# Shaping a minibinder against 5-hydroxyisourate hydrolase

## The starting design and how it sat

The starting design was a helical minibinder of 71 residues, set against the enzyme 5-hydroxyisourate hydrolase. All structures and outcomes described here were computed, and none was measured in an experiment.

Target sequence: MGRLTTHVLDTAAGTPGKGMSVTLHKIVDNRRETLKTVVTNHDGRCDQPLLEGADFAVGVYELEFAAGDYFRAQGTQLPEPAFLDVVPLRFGIADVNAHYHVPLLVSPWSYSTYRGS

Starting binder sequence: SRRRLARLFRREANSGSENALPLAALVQIAIQQGFEGAERFYRKARKYYKNDPKALAELDRVFREIRGILQ

Structure prediction before any mutation:
């Protein structure tokens, strides 16, 4: 049975992104339907999969990572507006039997993702 | 070489290790910022994982591979 997970690494500090707010949306008719907001744990992960079981379905989704708030809470000086504040990752789930791992590598000046395992 | 680093990145990103993300990050930083950037990240990551012998061994192994590719 498939599931959606994420993992945040603070590449400026070289540590997991503990305490980052992550909001999951489903995209329906080109609009965001917010499903949940969670906060990353000490490992930069979510304590539960973001989607699993009956909620894990084919569709287009978006994760929004509150990176600016995270870096400000760490004491990082950011410009106004921040270069990276809310970082969006839009992706598709096509296979309900697959694990979708969508990590975030983030610093105040860059971010990246890939489909992990 | 860029091709060798790309192959290393895919291996670490898809390894299934609980430390896959910091290992993949180390390689990606090497691709983007060269050896100096990779070394800075490596030192910070080693501090964080100082009490995790498995993570340290994985970081050290991947960093040695990066060094072998870039130097």
């Amino acid at each position: 049975m498939g599931r959606l997970t994420t993992h945040v690494l603070d590449t400026a500090a070289g540590t997991p992104g503990k305490g980052m707010s992550v909001t999951l949306h489903k995209i329906v008719d080109n609009r965001r339907e917010t499903l949940k907001t969670v906060v990353t744990n000490h490992d930069g992960r979510c304590d539960q999969p973001l989607l699993e079981g009956a909620d894990f379905a084919v569709g287009v989704y978006e994760l929004e990572f509150a990176a600016g708030d995270y870096f400000r809470a760490q004491g990082t000086q950011l410009p106004e507006p921040a270069f990276l504040d809310v970082v969006p990752l839009r992706f598709g789930i096509a296979d309900v039997n697959a694990h979708y791992h969508v990590p975030l590598l983030v610093s105040p000046w860059s971010y990246s993702t890939y489909r992990g395992s | 070489s860029r091709r060798r680093l790309a192959r290393l990145f895919r291996r670490e990103a898809n390894s299934g290790s609980e430390n896959a993300l910091p290992l993949a990050a180390l390689v990606q930083i090497a691709i983007q910022q060269g050896f100096e950037g990779a070394e800075r990240f490596y030192r910070k990551a080693r501090k964080y994982y100082k009490n995790d012998p498995k993570a340290l061994a994985e970081l050290d192994r991947v960093f040695r591979e990066i060094r072998g590719i870039l130097q």

The binder's helix 2 lay across the target's strands. Its L21 nestled among target H7, V8, L9, P103, L105 and Y114. Binder P22, A24 and A25 met target L9, Y114 and L105 respectively, and binder Q28 hydrogen-bonded to target S112.

From helix 1, F9 and A13 leaned against target Y114. From helix 3, F41, K44 and Y48 covered the target stretch from L9 to P16. Backbone hydrogen bonds also linked binder N14, E18 and Y48 to target S117, R45 and H42.

## Round 1: A20P and P22W

Both replacements lay in helix 2, where A20 grazed target Y114 and P22 rested on target L9. The mutant's predicted target binding was enhanced, and it became the running best.

P20 still only grazed target Y114. W22 kept target L9, reached T15 and P16, and hydrogen-bonded to the G14 backbone. Binder E18 lost its bond to target R45, and binder L21 lost target V8. The broad indole probably covered surface that proline could not reach, although neither replacement was tested alone.

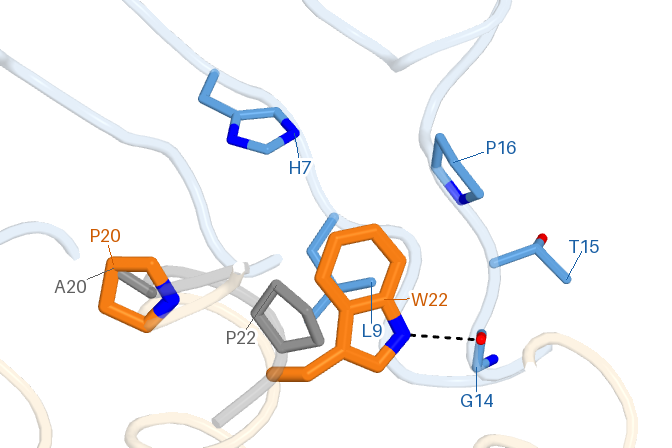
P22W and A20P near target L9, G14, T15 and P16, with old side chains gray, new ones orange and target residues blue. In every panel, a dashed line is a polar contact in that particular model; the description keeps to bonds found in a majority of the models.

## Round 2: W22N and F41Y

Binder W22 spanned target L9, T15 and P16, while F41 in helix 3 covered target L9, T11 and G14. The predicted outcome for engagement of the target was a large loss, so the running best stood.

N22 retained target L9 and bonded to Y114 but gave up G14, T15 and P16. Y41 lost target L9. The pose shifted, pulling binder L21 off target H7, L9 and P103. Greater polarity at both positions may have undermined a shared hydrophobic patch.

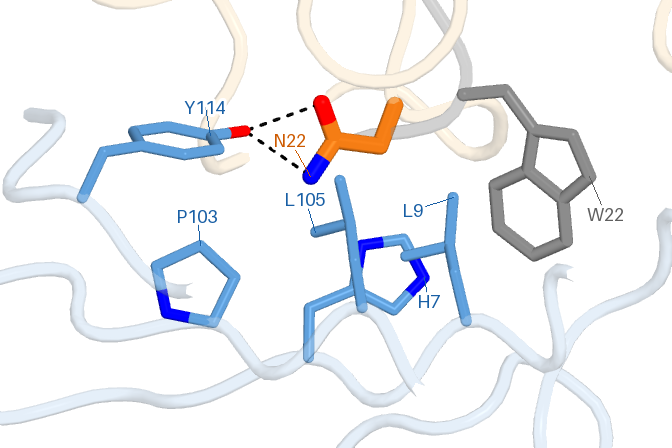
W22N near target L9 and Y114, with the old binder laid onto the new pose.

## Round 3: A25E and Q32L

In helix 2, A25 sat against target L105 and Q32 brushed target S110. For this binder, the pair was predicted to hinder binding severely, and it was dropped.

E25 touched target L9, L105 and Y114, bonding to the last, while L32 skimmed target S112. The binder moved, and its L21 lost target H7, L9 and P103. A long, charged side chain probably fitted poorly where alanine had allowed a close approach.

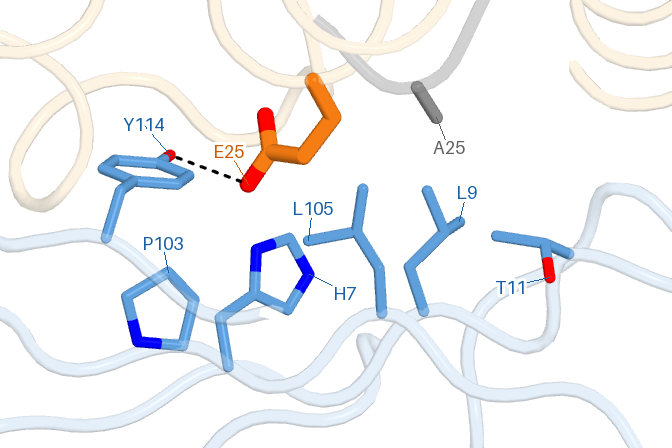
A25E beside target L9, L105 and Y114.

## Round 4: L21D and Y48L

Binder L21 lay among target H7, L9, P103, L105 and Y114, and binder Y48 covered target T15 and P16. Against the target, the variant was predicted to perform far worse than the running best, and it was discarded.

D21 hydrogen-bonded to target H7, H101 and Y114 but left L9 and L105. L48 scarcely reached target P16, and binder F41 lost target L9 and T11. The new bonds apparently could not repay the cost of burying a charge and surrendering nonpolar contact.

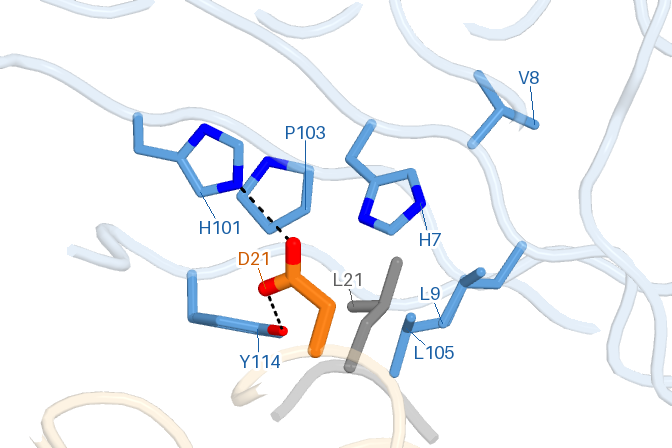
L21D among target H7, L9, H101, L105 and Y114.

## Round 5: I29D and F41L

I29 in helix 2 touched target T11, and binder F41 met target L9, T11 and G14. The mutant's modelled binding was greatly diminished, and neither replacement was kept.

D29 held no lasting contact, and L41 only brushed target T11 and G14. The pose changed, again drawing binder L21 off target H7, L9 and P103. Nonpolar bulk around target T11 may have helped hold the binder in place.

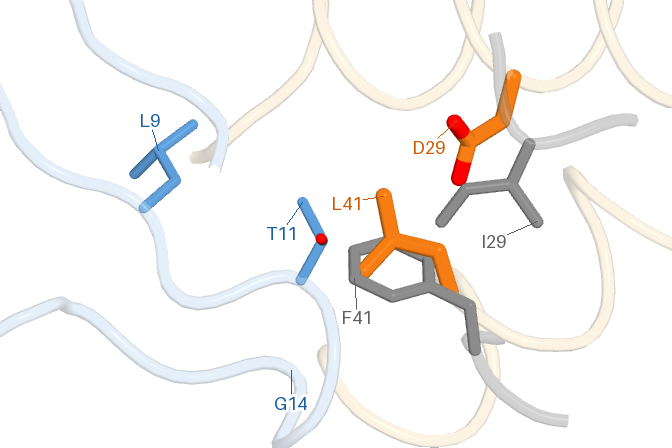
F41L and I29D beside target L9, T11 and G14.

## Round 6: F9I and I29N

F9 in helix 1 leaned on target Y114, and binder I29 on target T11. The computed outcome for engagement was a large loss, leaving the running best unchanged.

The variant could not be placed reliably on the target, so no contacts could explain the result. Losing the aromatic ring, the nonpolar isoleucine or both may have mattered.

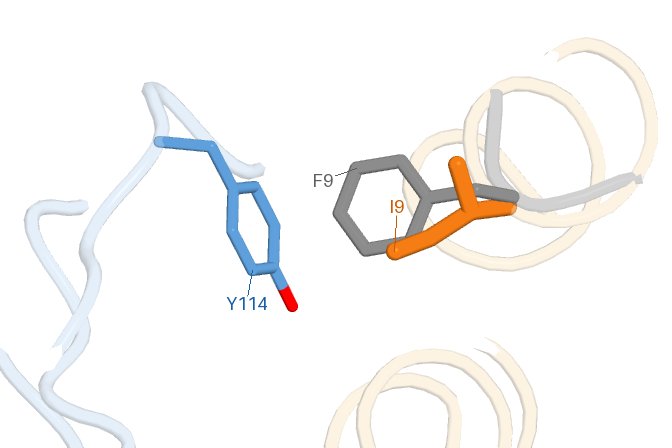
F9I near target Y114, with the variant laid onto the earlier design's pose.

## Round 7: L21F and Q28D

Binder L21 occupied the site around target L9, P103 and L105, and Q28, farther along helix 2, bonded to target S112. For this binder, the replacements were predicted to hinder binding greatly, and they were set aside.

F21 added target V8 and L104 but lost Y114. D28 kept the bond to target S112 and touched L105. Binder W22 lost its bond to target G14. The ring may have been too bulky, or the carboxylate unwelcome beside a leucine.

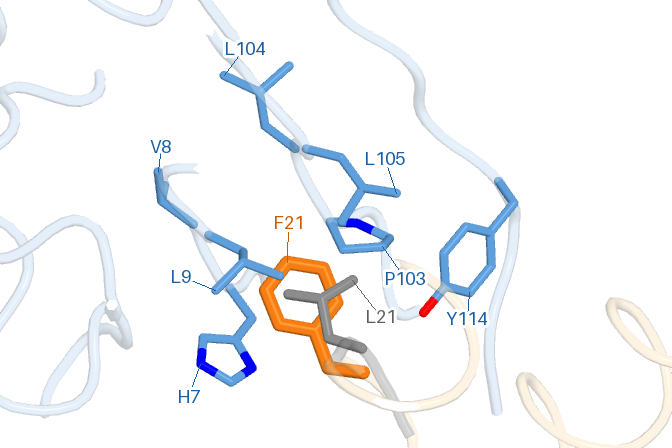
L21F among target H7, V8, L9, P103, L104 and L105.

## Round 8: N14D and W22Y

N14 in helix 1 grazed target R115, while binder W22 covered target L9, T15 and P16 and bonded to G14. The variant's predicted performance was far worse than that of the running best, which stayed in place.

D14 brushed target S117, and Y22 kept only faint contact with target L9. Tyrosine seemed unable to reproduce the indole's fit, although the added charge may also have contributed.

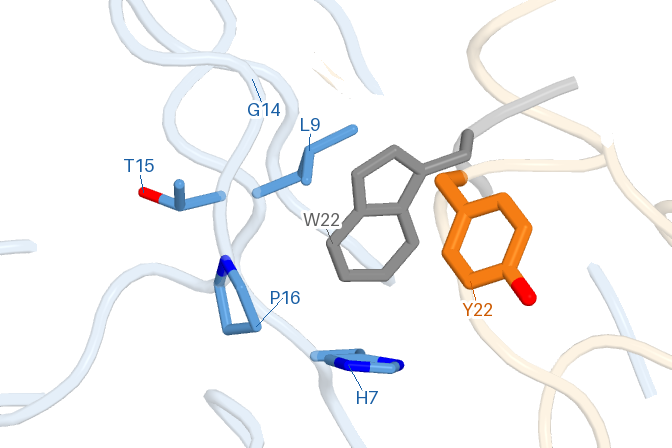
W22Y near target L9, G14, T15 and P16.

## Round 9: L21E and F41V

Binder L21 and F41 shared target L9, with the former also reaching L105 and its neighbours and the latter T11 and G14. The mutant's predicted binding was diminished, and it was not carried forward.

E21 hydrogen-bonded to target H7 and H101 and formed a salt bridge with R45, but lost L105 and Y114. V41 scarcely met target T11, and binder W22 lost target P16 and its bond to G14. The salt bridge may have partly offset the poorer packing.

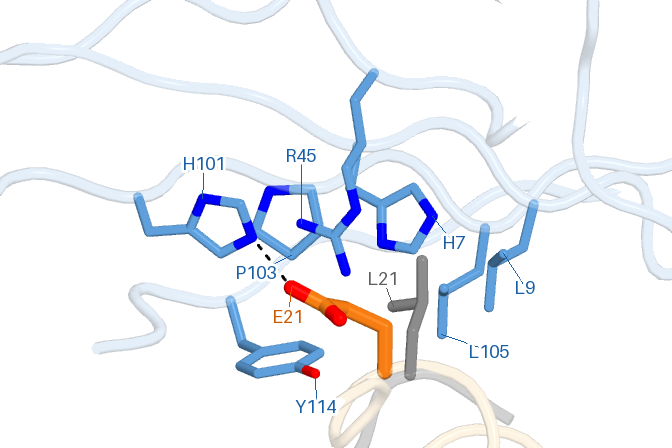
L21E near target H7, L9, R45 and H101.

## Round 10: L21V and K44F

Binder L21 reached from target H7 to L105 and Y114. K44 in helix 3 bonded to the target's A12 backbone and touched A13. The expected outcome for engagement was a large loss, and both replacements were dropped.

V21 kept target H7, L9 and P103 but fell short of L105 and Y114. F44 lay on target A13 and G14 without the hydrogen bond, and binder F41 lost target L9 and T11. Valine's shorter reach and the loss of lysine's donor group were both plausible causes.

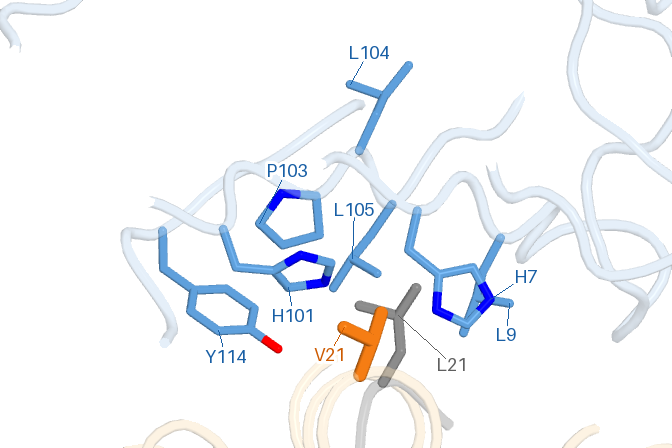
L21V among target H7, L9, P103 and L105.

## Round 11: N19I and L21I

N19, in a binder loop, had no stable target contact, while L21 touched target H7, L9, P103, L105 and Y114. For this binder, the pair was predicted to help binding. Both joined A20P and P22W in the new running best.

I19 likewise made no lasting contact, and I21 kept all of leucine's partners except target Y114. The contacts did not explain the gain. Isoleucine's branching may have suited the site, or the loop replacement may have acted indirectly.

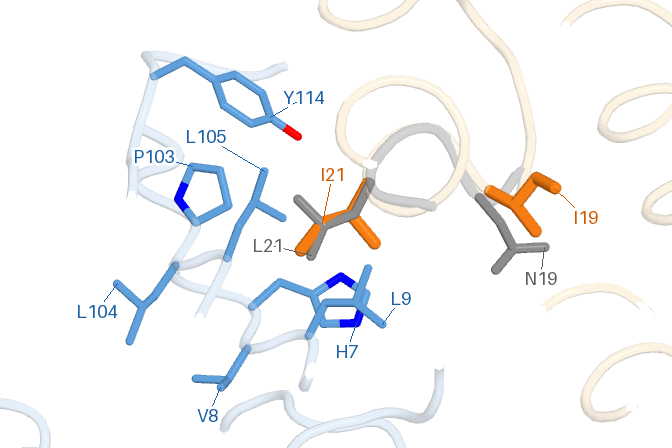
L21I and N19I, with target H7, L9, P103, L105 and Y114.

## Round 12: A6E and L70M

Neither A6 in helix 1 nor L70 in helix 4 made sustained contact with the target. The variant was predicted to perform on par with the running best and was not adopted.

E6 and M70 also stayed off the interface, which probably explained the tolerance.

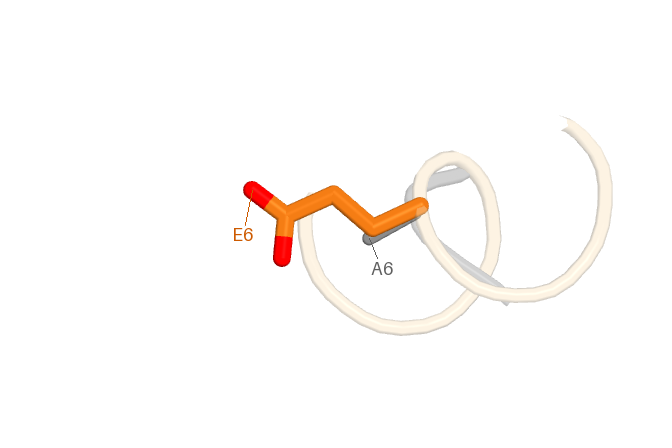
A6E, with no target residue close enough to be drawn.

## Round 13: G16P and E39R

Binder G16, in a loop, and E39, in helix 3, had no regular partners on the target. The mutant's computed binding was preserved, and the running best remained as it was.

Neither new residue engaged the target. A stiffer loop and a reversed charge appeared acceptable here, at least together.

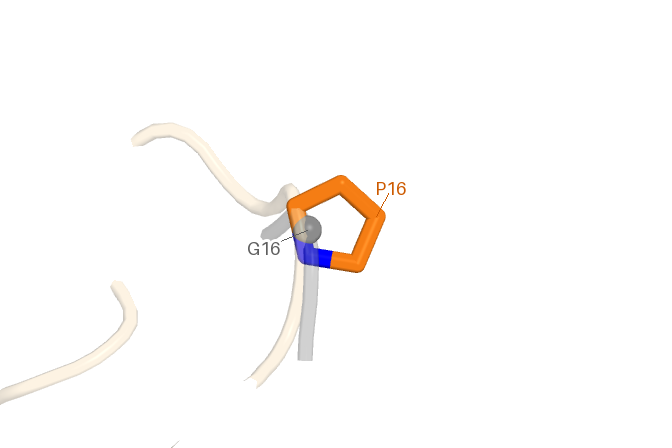
G16P on the binder, with no target residue near enough to show.

## Round 14: I21W and F41W

Binder I21 met target H7, L9, P103 and L105, and binder F41 met target L9, T11 and G14. The predicted outcome for engagement was a large loss, and the pair was discarded.

W41 retained phenylalanine's partners. W21 left target L9, P103 and L105, lying against H7 and H101 with a backbone hydrogen bond to Y114. Binder E18 gained a salt bridge to target R45. The likeliest difficulty was that tryptophan overfilled the site at position 21.

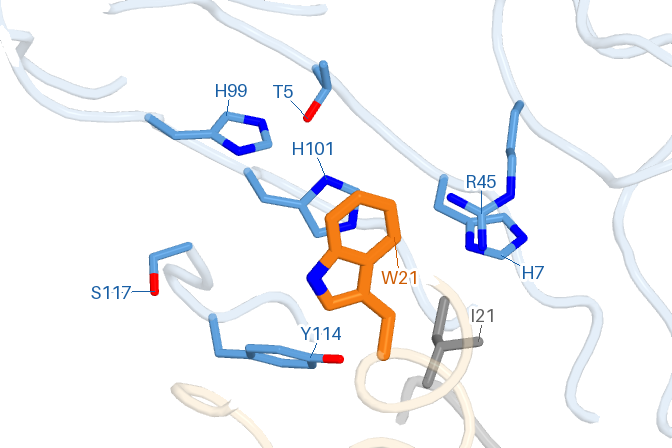
I21W near target H7, R45, H101 and Y114.

## Round 15: F9Y and A24L

F9 in helix 1 and A24 in helix 2 both rested against target Y114. For this binder, the replacements were expected to hinder binding severely, and neither was kept.

L24 still met target Y114, but Y9 only grazed it and binder A13 lost it. Binder I21 and Y48 lost target P103 and T15 respectively. The larger leucine may have wedged the surfaces apart, though the new hydroxyl could also have interfered.

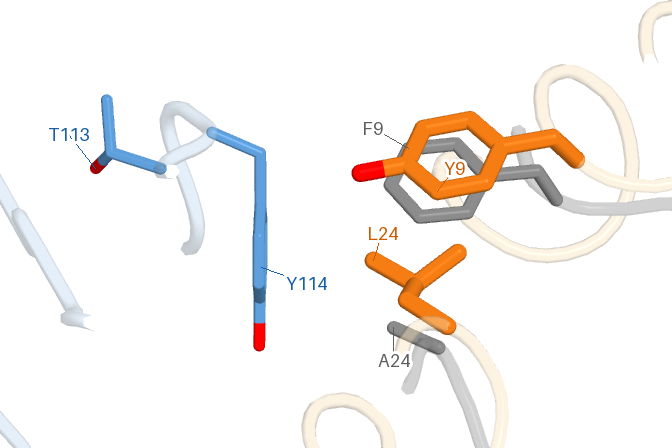
A24L and F9Y beside target T113 and Y114.

## Round 16: A13T and W22F

Binder A13 in helix 1 touched target Y114, and binder W22 covered target L9, T15 and P16. Against the target, the variant was modelled as on par with the running best, which was retained.

T13 kept target Y114, and F22 covered target L9, G14, T15 and P16. Binder I21 exchanged target P103 for V8. In this pairing, a phenyl ring seemed able to stand in for the indole.

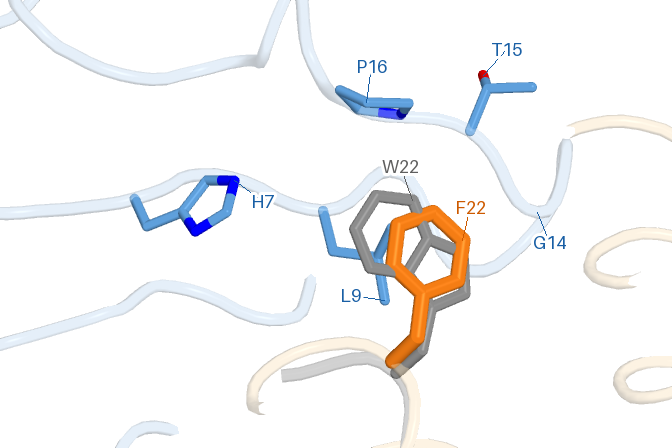
W22F beside target L9, G14, T15 and P16.

## Round 17: I21E and K44R

Binder I21 sat among target H7, L9, P103 and L105, and binder K44 bonded to the target's A12 backbone. The mutant's predicted binding was sharply diminished, and it was dropped.

R44 preserved the backbone bond and touched target A13. E21 bonded to target H7 and H101 but left L9 and L105. As in earlier rounds, an acid at position 21 was the likelier cause, since it sacrificed hydrophobic contact.

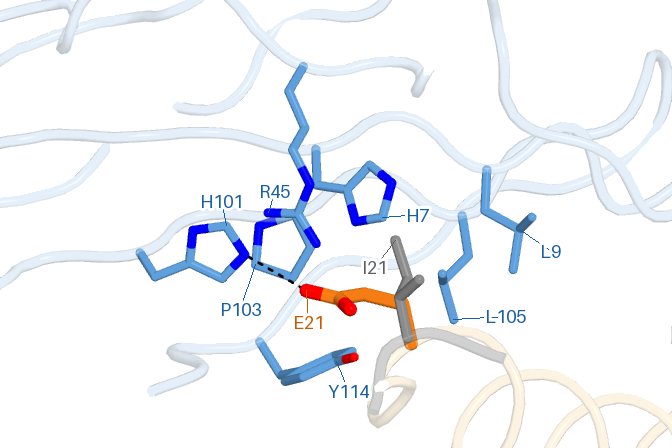
I21E among target H7, L9, H101, P103 and L105.

## Round 18: K44E and Y48I

In helix 3, K44 bonded to the target's A12 backbone and Y48 lay over target T15 and P16. The modelled outcome for engagement was a large loss, so the running best stood.

E44 had no persistent contact, I48 kept only target T15, and binder I21 lost target P103. Glutamate's inability to donate a bond to a backbone carbonyl probably mattered, as may isoleucine's smaller surface.

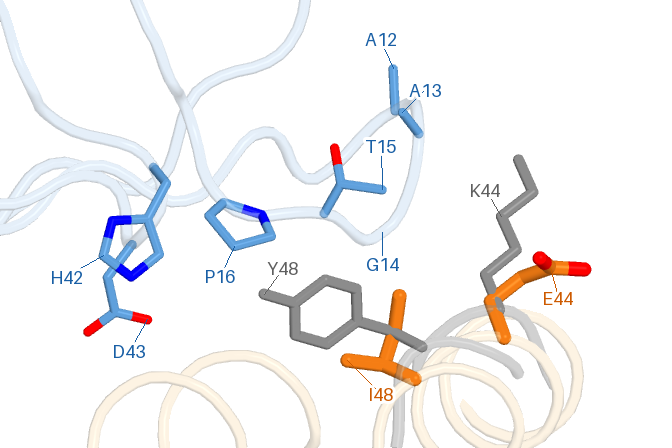
Y48I and K44E near target A12, A13, T15 and P16.

## Round 19: W22F and E58Q

Binder W22 lay across target L9, T15 and P16, while E58 in helix 4 had no stable target partner. For this binder, the pair was predicted to hinder binding greatly, and it was not kept.

F22 touched the same target residues as in round 16, and Q58 stayed off the interface, so the contacts did not explain the loss. E58Q may have affected the binder itself, or A13T may earlier have masked a cost of W22F.

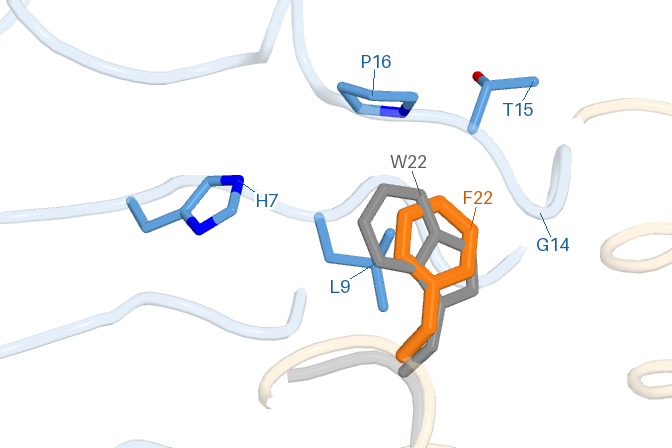
W22F with target H7, L9, G14, T15 and P16.

## The overall best design

The best design came from round 11 and carried N19I, A20P, L21I and P22W. Its predicted binding was far better than that of the start, and its interface was modelled with confidence.

Final binder sequence: SRRRLARLFRREANSGSEIPIWLAALVQIAIQQGFEGAERFYRKARKYYKNDPKALAELDRVFREIRGILQ

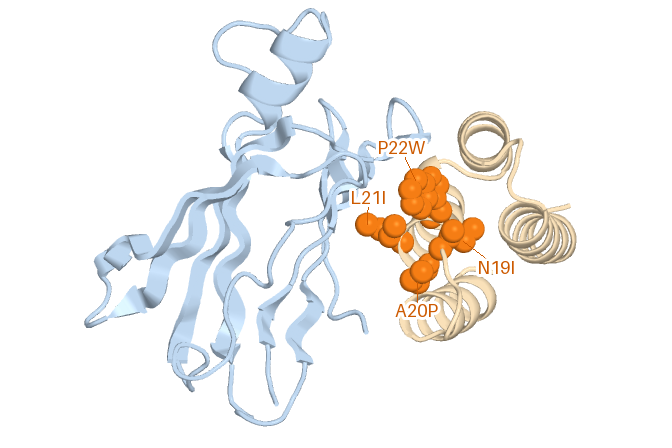
The whole final complex, with the target pale blue, the binder pale orange and side chains that differ from the start as orange spheres.

## What this target wanted from a binder

The predictions favored a hydrophobic centre around target L9, although paired replacements left each position's role an inference. Binder position 21 did best with a medium aliphatic side chain, isoleucine in the best design, against target H7, L9, P103 and L105. At position 22, tryptophan bridged target L9, T15 and P16, while phenylalanine was an uncertain substitute.

Along the target's T11 to P16 stretch, the predictions favored binder I29 and F41 for nonpolar cover, K44 as a donor to the target backbone, and Y48 as a broad ring. Around target Y114 and L105, they favored binder F9 with small residues at 13, 24 and 25, and nearby a neutral Q28 bonding to target S112.

The predictions argued against acids, aromatic rings or valine at binder position 21, asparagine or tyrosine at 22, bulk at 24, polar residues at 29, and acids at 25, 28 or 44. Every variant that replaced binder F9, F41 or Y48 also fell behind. New hydrogen bonds and salt bridges did not rescue predicted binding when the hydrophobic centre was disturbed.